An antibody Fv against alanine--tRNA ligase

The starting design is an antibody Fv modelled on alanine--tRNA ligase from a marine sediment metagenome, possibly a single domain of the enzyme. All structures and outcomes here come from computation, and none has been measured.

Target: MTDLIRDRLKSVVVVLGTVYENKPVFLAAVTPDLTARGYNAGEIVKRVAEVAGGGGGGKAGLAQAGGKHKDKLDEALRLVRKLV

Starting design: VH: EVQLVESGAEVKKPGASVKVSCKASGYTSGIKVITWVRQAPGQGLEWMGWIIPIIGMTNYAQRLQGRVTMTTDTSTSTAYMELRSLRSDDTAVYYCARIAFTSGSNYHGFYDPWGQGTLVTVSS VL: DIQMTQSPSSLSASVGDRVTITCRASQSVSNYLNWYQQKPGKAPKLLISAASNLASGVPSRFSGSGSGTDFTLTISSLQPDDFATYYCQQSYSYYDTFGQGTKLEIK

In silico complex, binder last:
């Protein structure tokens, strides 16, 4: 089932979050068709990390950012739904 | 102290496929992204694509679309790169590397560490 | 794709010389520019990230500068261990690209 779902979702924005060394870390990835339409993984992950007191950036297709407040991890990830 | 170890050298005929493995060990940091880069004899480095192992999301270089597949087995911490319909100009050393990011407010991706490289020779 | 052009393609220099290698991007990559060192038969090794950030364990005689389209790798006093090929790499666009490399030979 997972392989079939991934094959059908060729255009995607993904944001992953975890806690590393007591700080939240976020990774955003955007498929190339969406970057051609103006989606930017760097802007997404920057907005998400700001909720956790951090910042970030990166390239349109793949970017990482960090925060300061691990207790804000879930709140930061909930913002993704509003950005996409 | 992440280490990446690749599978052994391969000799293939045109039209065949090759699958190179890249096993990660000692990994303790963040979200992992694995990239593949090849280098033809006497030539420069050519980026092939990346994969995010935990979710299987990939991004391939445009000139390799349709011929390359990158996969992972998270239970063994191993990434794979398969190149199909091989041609003589696919002869190269194939490297895997981890994409890491600088710390601070502007995270910049870079490749560190690299695997030792896998020579794939395609000859008729 | 963003084209990365290195200059020179090769050069010879003596121990103690100051060496400068340049990398030009076909369009702005901001400071998303990395430098790698590769010795014969070995994998590339990161030297500099984000145009100017020296990687852990890299000697301070290496430095990087630049932003936008023009970037420079400098070795302030060349040592025998610096005999290698050097590659720049942009990580700005969706598709990463490398410069063609600069081979540094020591007399």

Numbering runs sequentially along each chain. Residues marked heavy or light are the antibody's, and the rest are the target's. Heavy Ile31, Val33, Ile52, Ile55 and Met57 cover a hydrophobic sheet around Val14, Leu16 and Leu27. CDR-H3 lies along the glycine-rich strand at Gly56 and against Leu62 to Gln64, while light Asp96 forms a salt bridge with Lys59. Each round modifies the template, the best design so far.

The first round changes heavy serine 29 to phenylalanine, and the variant is predicted to bind less strongly than the template. This CDR-H1 serine only grazes Tyr20. The variant has no reliable pose, so contacts cannot explain the loss.

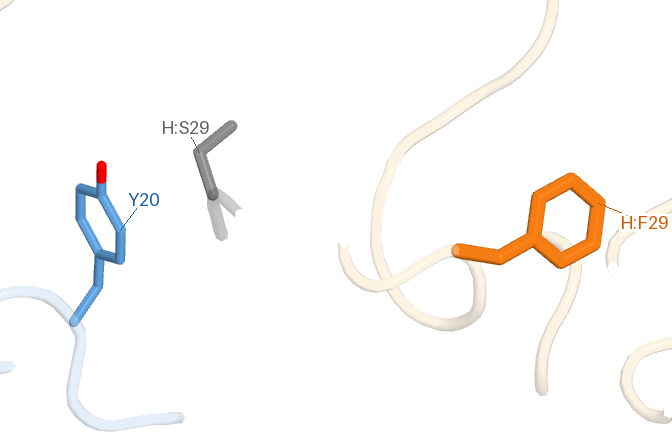
Heavy serine 29 to phenylalanine near Tyr20, overlaid on the earlier pose, with the old side chain gray, the new orange and target residues blue. The close-ups each come from a single predicted structure, whose polar contacts are dashed; the text counts only contacts that most of the models share.

Heavy tyrosine 107 to histidine leaves the predicted hold as it was. The smaller CDR-H3 ring still meets Gly56, Gln64 and Ala65 but drops the hydrogen bond to the Gly66 backbone, which therefore seems dispensable.

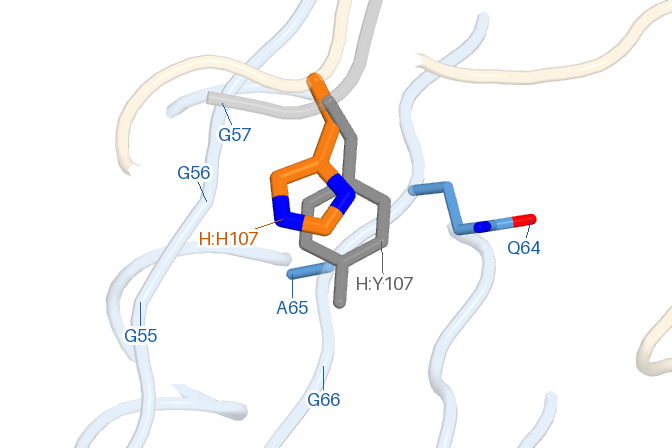
Heavy tyrosine 107 to histidine beside Gly56, Gln64, Ala65 and Gly66.

With heavy tyrosine 107 to glycine and heavy glycine 109 to isoleucine, the model looks like a far better binder. Heavy Gly107 gives up the ring's contacts, merely brushing Gly57 and Gly58. Heavy Ile109 rests on Lys59, where glycine made no lasting contact, and heavy Ile99 now reaches Leu62. Losing the ring may let the loop resettle, though credit cannot be divided. Both substitutions enter the template.

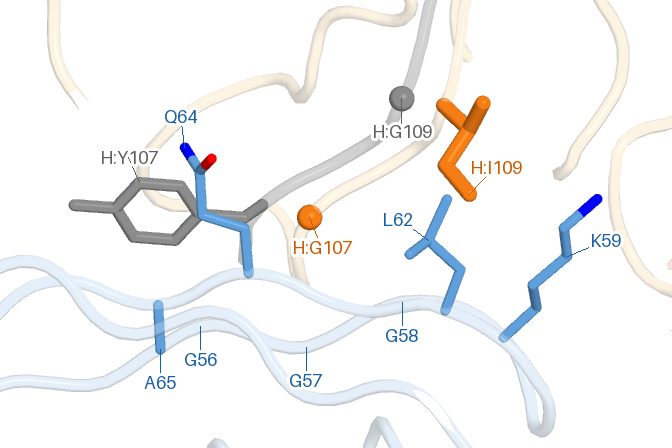
Heavy tyrosine 107 to glycine and glycine 109 to isoleucine, with Gly56 to Lys59, Leu62 and Gln64.

Next come heavy isoleucine 31 to leucine and light tyrosine 32 to tryptophan, together predicted to bind more strongly. The leucine keeps Leu16, Thr18 and Leu27 and adds Gly17, Val25 and Phe26, perhaps because branching farther from the backbone suits the sheet. In CDR-L1, the larger ring extends from Gly58 onto Lys59, which also gains a backbone hydrogen bond with light Ser91. Both are carried forward.

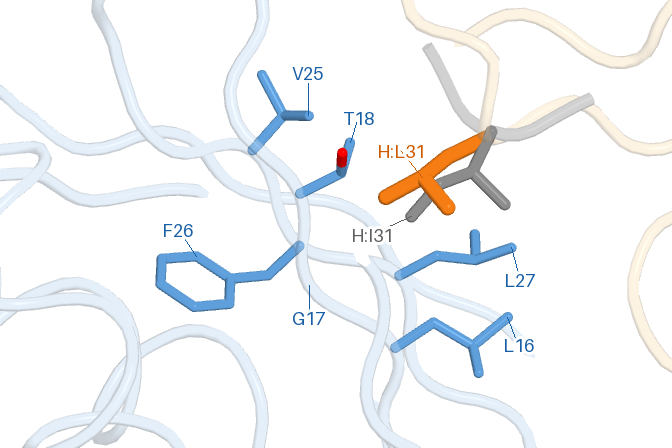
Heavy isoleucine 31 to leucine against Leu16 to Thr18 and Val25 to Leu27.

Heavy leucine 31 to lysine with light tyrosine 92 to methionine loosens the predicted hold. The lysine retains only Leu27, and its charge probably suits this nonpolar patch poorly. Light position 92 skims Lys59 either way, while light Ser91 loses its hydrogen bond.

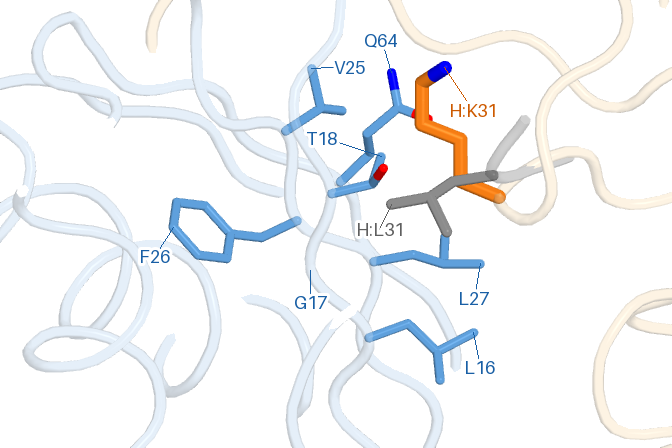
Heavy leucine 31 to lysine near Leu16, Thr18, Val25 and Leu27.

Heavy isoleucine 55 to tryptophan gives what looks, by prediction, like a far worse binder. This CDR-H2 position keeps Val14 and Leu16 but trades Leu4 for Thr2. The indole may be too bulky here, although that modest shift hardly explains so large a drop.

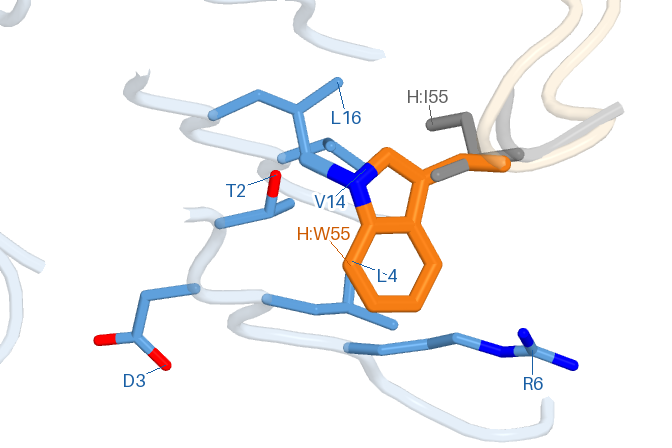
Heavy isoleucine 55 to tryptophan among Thr2, Leu4, Val14 and Leu16.

The variant with heavy phenylalanine 101 to isoleucine and light tryptophan 32 to tyrosine is expected to bind far less strongly. The phenylalanine spans Leu27, Leu62, Ala63 and Gln64, whereas isoleucine here reaches only Gln64. The tyrosine leaves Lys59 and hardly meets Gly58. Both sites lose packing, so either could be responsible.

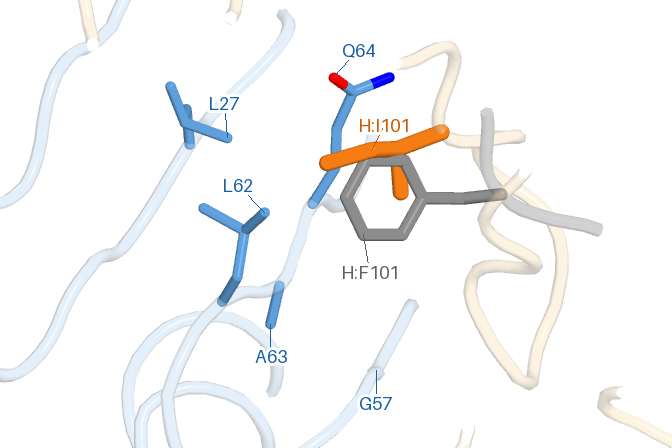
Heavy phenylalanine 101 to isoleucine near Leu27 and Leu62 to Gln64.

Heavy valine 33 to threonine with heavy isoleucine 55 to phenylalanine leaves the computed hold far looser. In the template, the valine sits on Leu27 and Leu62, and the isoleucine on Leu4, Val14 and Leu16. The variant's placement is uncertain, so a hydroxyl among leucines and an ill-fitting ring are only possible causes.

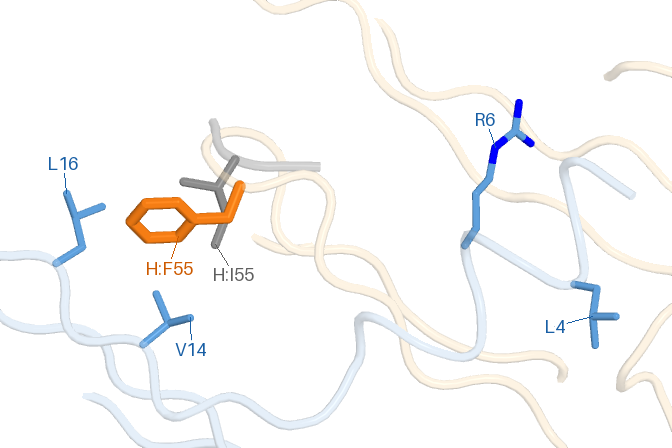
Heavy isoleucine 55 to phenylalanine near Leu4, Val14 and Leu16.

With heavy serine 105 to glutamine and heavy isoleucine 109 to tyrosine, the model looks like a far worse binder. The serine's backbone hydrogen bond with Lys46 gives way to faint contact with Gly56 and Gly57. The tyrosine keeps Lys59 and Leu62, even adding a hydrogen bond to Lys59, but heavy Ile99 leaves Leu62. Larger side chains may unsettle CDR-H3.

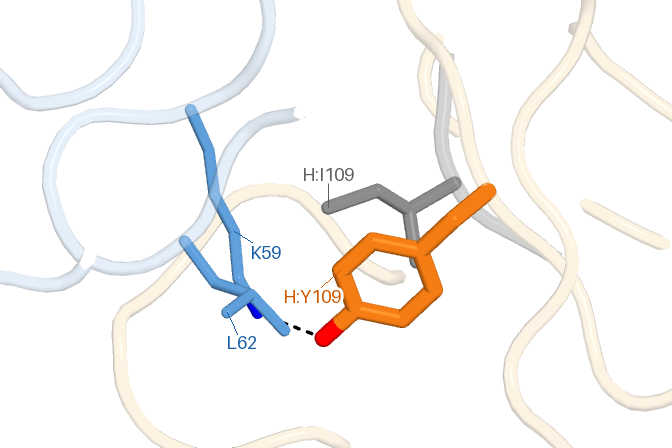
Heavy isoleucine 109 to tyrosine beside Lys59 and Leu62.

Heavy asparagine 106 to arginine is predicted to bind about as strongly as the template, which stays unchanged. Both residues pair with Gly58 backbone to backbone, so the side chain probably matters little.

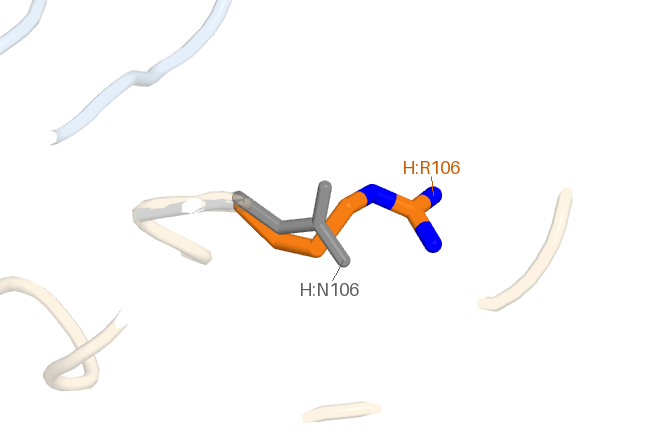
Heavy asparagine 106 to arginine, with no target residue near enough to draw.

Heavy phenylalanine 101 to glutamine with light serine 91 to glycine greatly loosens the predicted hold. The polar glutamine keeps only Gln64, and the glycine loses the hydrogen bond with Lys59. Heavy Ile99 and Ile109 both leave Leu62 and heavy Asn106 unpairs from Gly58, suggesting that the disturbance spreads through CDR-H3.

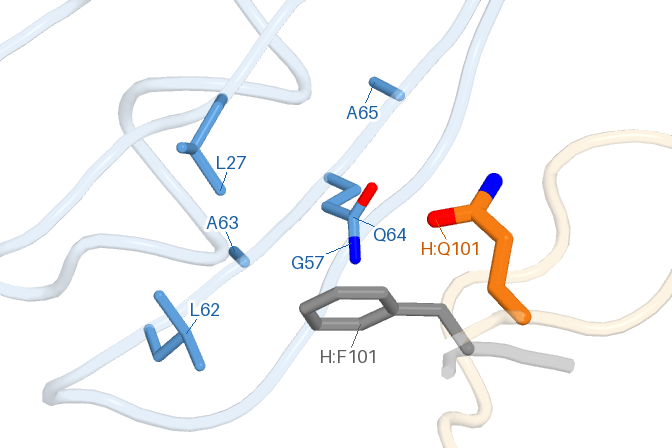
Heavy phenylalanine 101 to glutamine near Leu27 and Leu62 to Ala65.

Heavy glycine 30 to proline looks like a better binder in the prediction. Where glycine had no stable contact, proline lies against Thr18 and Tyr20, and heavy Thr28 gains a backbone hydrogen bond with Tyr20, although heavy Ile109 slips off Leu62. The ring plausibly both adds nonpolar surface and stiffens CDR-H1. It joins the template.

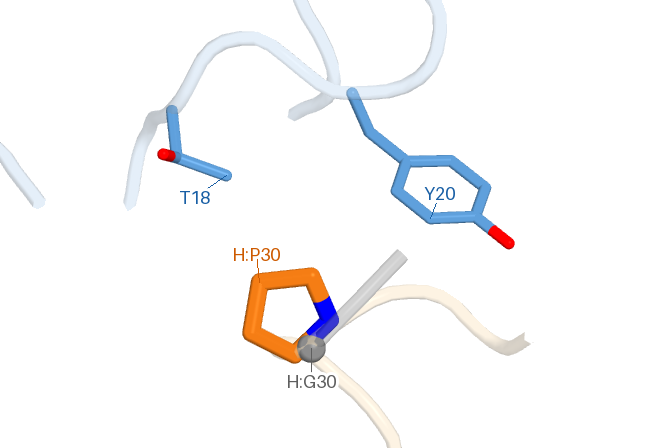
Heavy glycine 30 to proline beside Thr18 and Tyr20.

Heavy glycine 107 to aspartate with light tyrosine 94 to methionine is expected to bind less strongly. The aspartate contacts Gly56 and Gly57 and hydrogen bonds to Gln64, and heavy Ile109 regains Leu62, but heavy Asn106 unpairs from Gly58. In CDR-L3, methionine keeps Pro32, Thr35 and Gly61 while losing Thr31 and the hydrogen bond to the Val30 backbone. The losses apparently outweigh the gains.

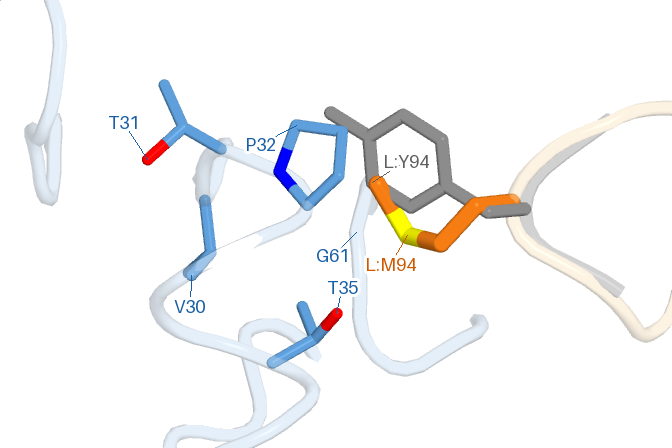
Light tyrosine 94 to methionine among Val30, Thr31, Pro32, Thr35 and Gly61.

Heavy asparagine 106 to leucine with light tyrosine 94 to tryptophan leaves the modelled hold looser. The leucine preserves the Gly58 pairing. The tryptophan, lacking a hydroxyl, touches Val30 without the hydrogen bond and loses Thr35, making it the likelier cause, though not a proven one. Heavy Ser105 also releases Lys46, while heavy Ile109 regains Leu62.

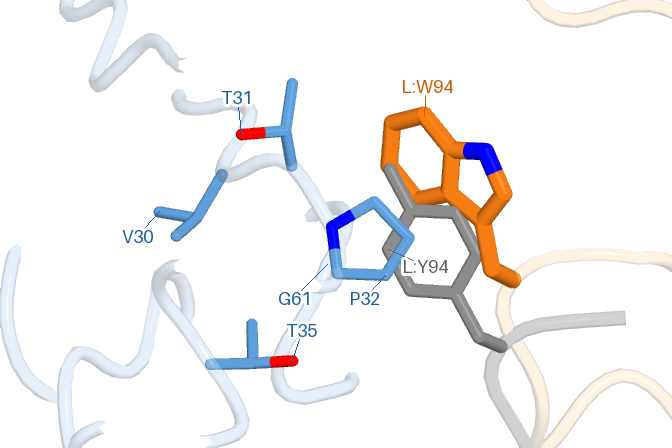
Light tyrosine 94 to tryptophan among Val30, Thr31, Pro32, Thr35 and Gly61.

With heavy leucine 31 to histidine and heavy phenylalanine 101 to asparagine, the model looks like a far worse binder. Histidine retains just Thr18 and Val25, and asparagine scarcely reaches Gln64, so both polar replacements abandon Leu27, probably at a cost. Heavy Thr28 and Ser105 lose their hydrogen bonds, and heavy Pro30 leaves Thr18.

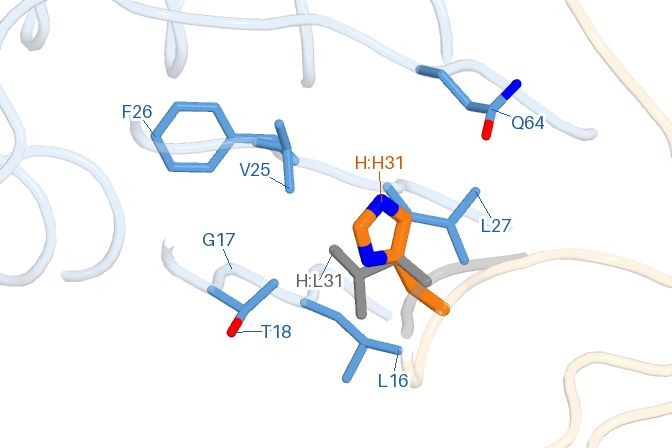
Heavy leucine 31 to histidine near Leu16, Thr18, Val25 and Leu27.

Heavy tyrosine 27 to phenylalanine with heavy phenylalanine 101 to isoleucine is predicted to bind less strongly. Heavy position 27 loses its light touch on Tyr20, and heavy Leu31 leaves Gly17. This time the isoleucine keeps Leu62 to Gln64 but again misses Leu27, suggesting that it lacks the ring's reach.

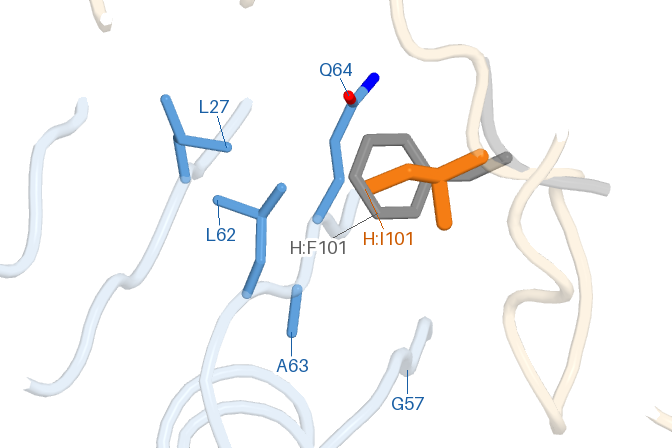
Heavy phenylalanine 101 to isoleucine near Leu27, Gly57 and Leu62 to Gln64.

The best design overall carries heavy Pro30, Leu31, Gly107 and Ile109 with light Trp32. It has a confidently modelled interface and is predicted to bind far more strongly than the start.

Final design: VH: EVQLVESGAEVKKPGASVKVSCKASGYTSPLKVITWVRQAPGQGLEWMGWIIPIIGMTNYAQRLQGRVTMTTDTSTSTAYMELRSLRSDDTAVYYCARIAFTSGSNGHIFYDPWGQGTLVTVSS VL: DIQMTQSPSSLSASVGDRVTITCRASQSVSNWLNWYQQKPGKAPKLLISAASNLASGVPSRFSGSGSGTDFTLTISSLQPDDFATYYCQQSYSYYDTFGQGTKLEIK

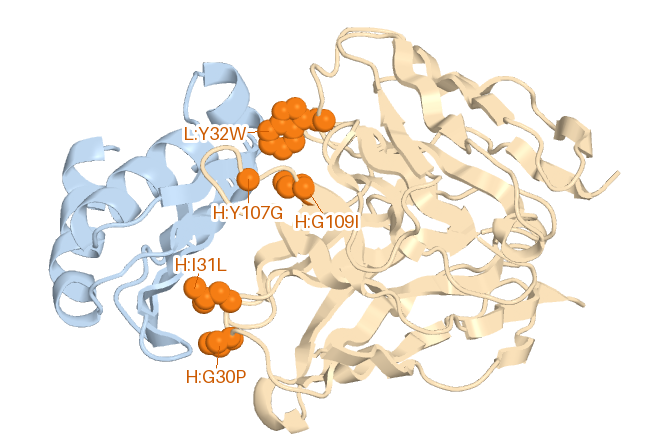
The final complex, target pale blue and binder pale orange, with side chains that differ from the start as orange spheres.

Against this target, the predictions favor closely fitted nonpolar side chains on the sheet: heavy Pro30 at Thr18 and Tyr20, heavy Leu31 across Leu16 to Leu27, heavy Ile55 on Val14 and Leu16, and heavy Phe101 bridging Leu27 and Leu62. They favor glycine at heavy 107 with isoleucine at heavy 109, and a Lys59 surrounded by that isoleucine, light Trp32 and the light Asp96 salt bridge. Backbone pairing from heavy 106 to Gly58 accepts varied side chains, whereas light 94 seems to want tyrosine for its hydrogen bond to Val30.

The predictions disfavor aromatic rings at heavy 29 and 55, polar or charged residues at heavy 31, 33 and 101, an aliphatic replacement at heavy 101, and extra bulk at heavy 105 and 109. Many of these preferences rest on paired substitutions, so they are less certain for any one position.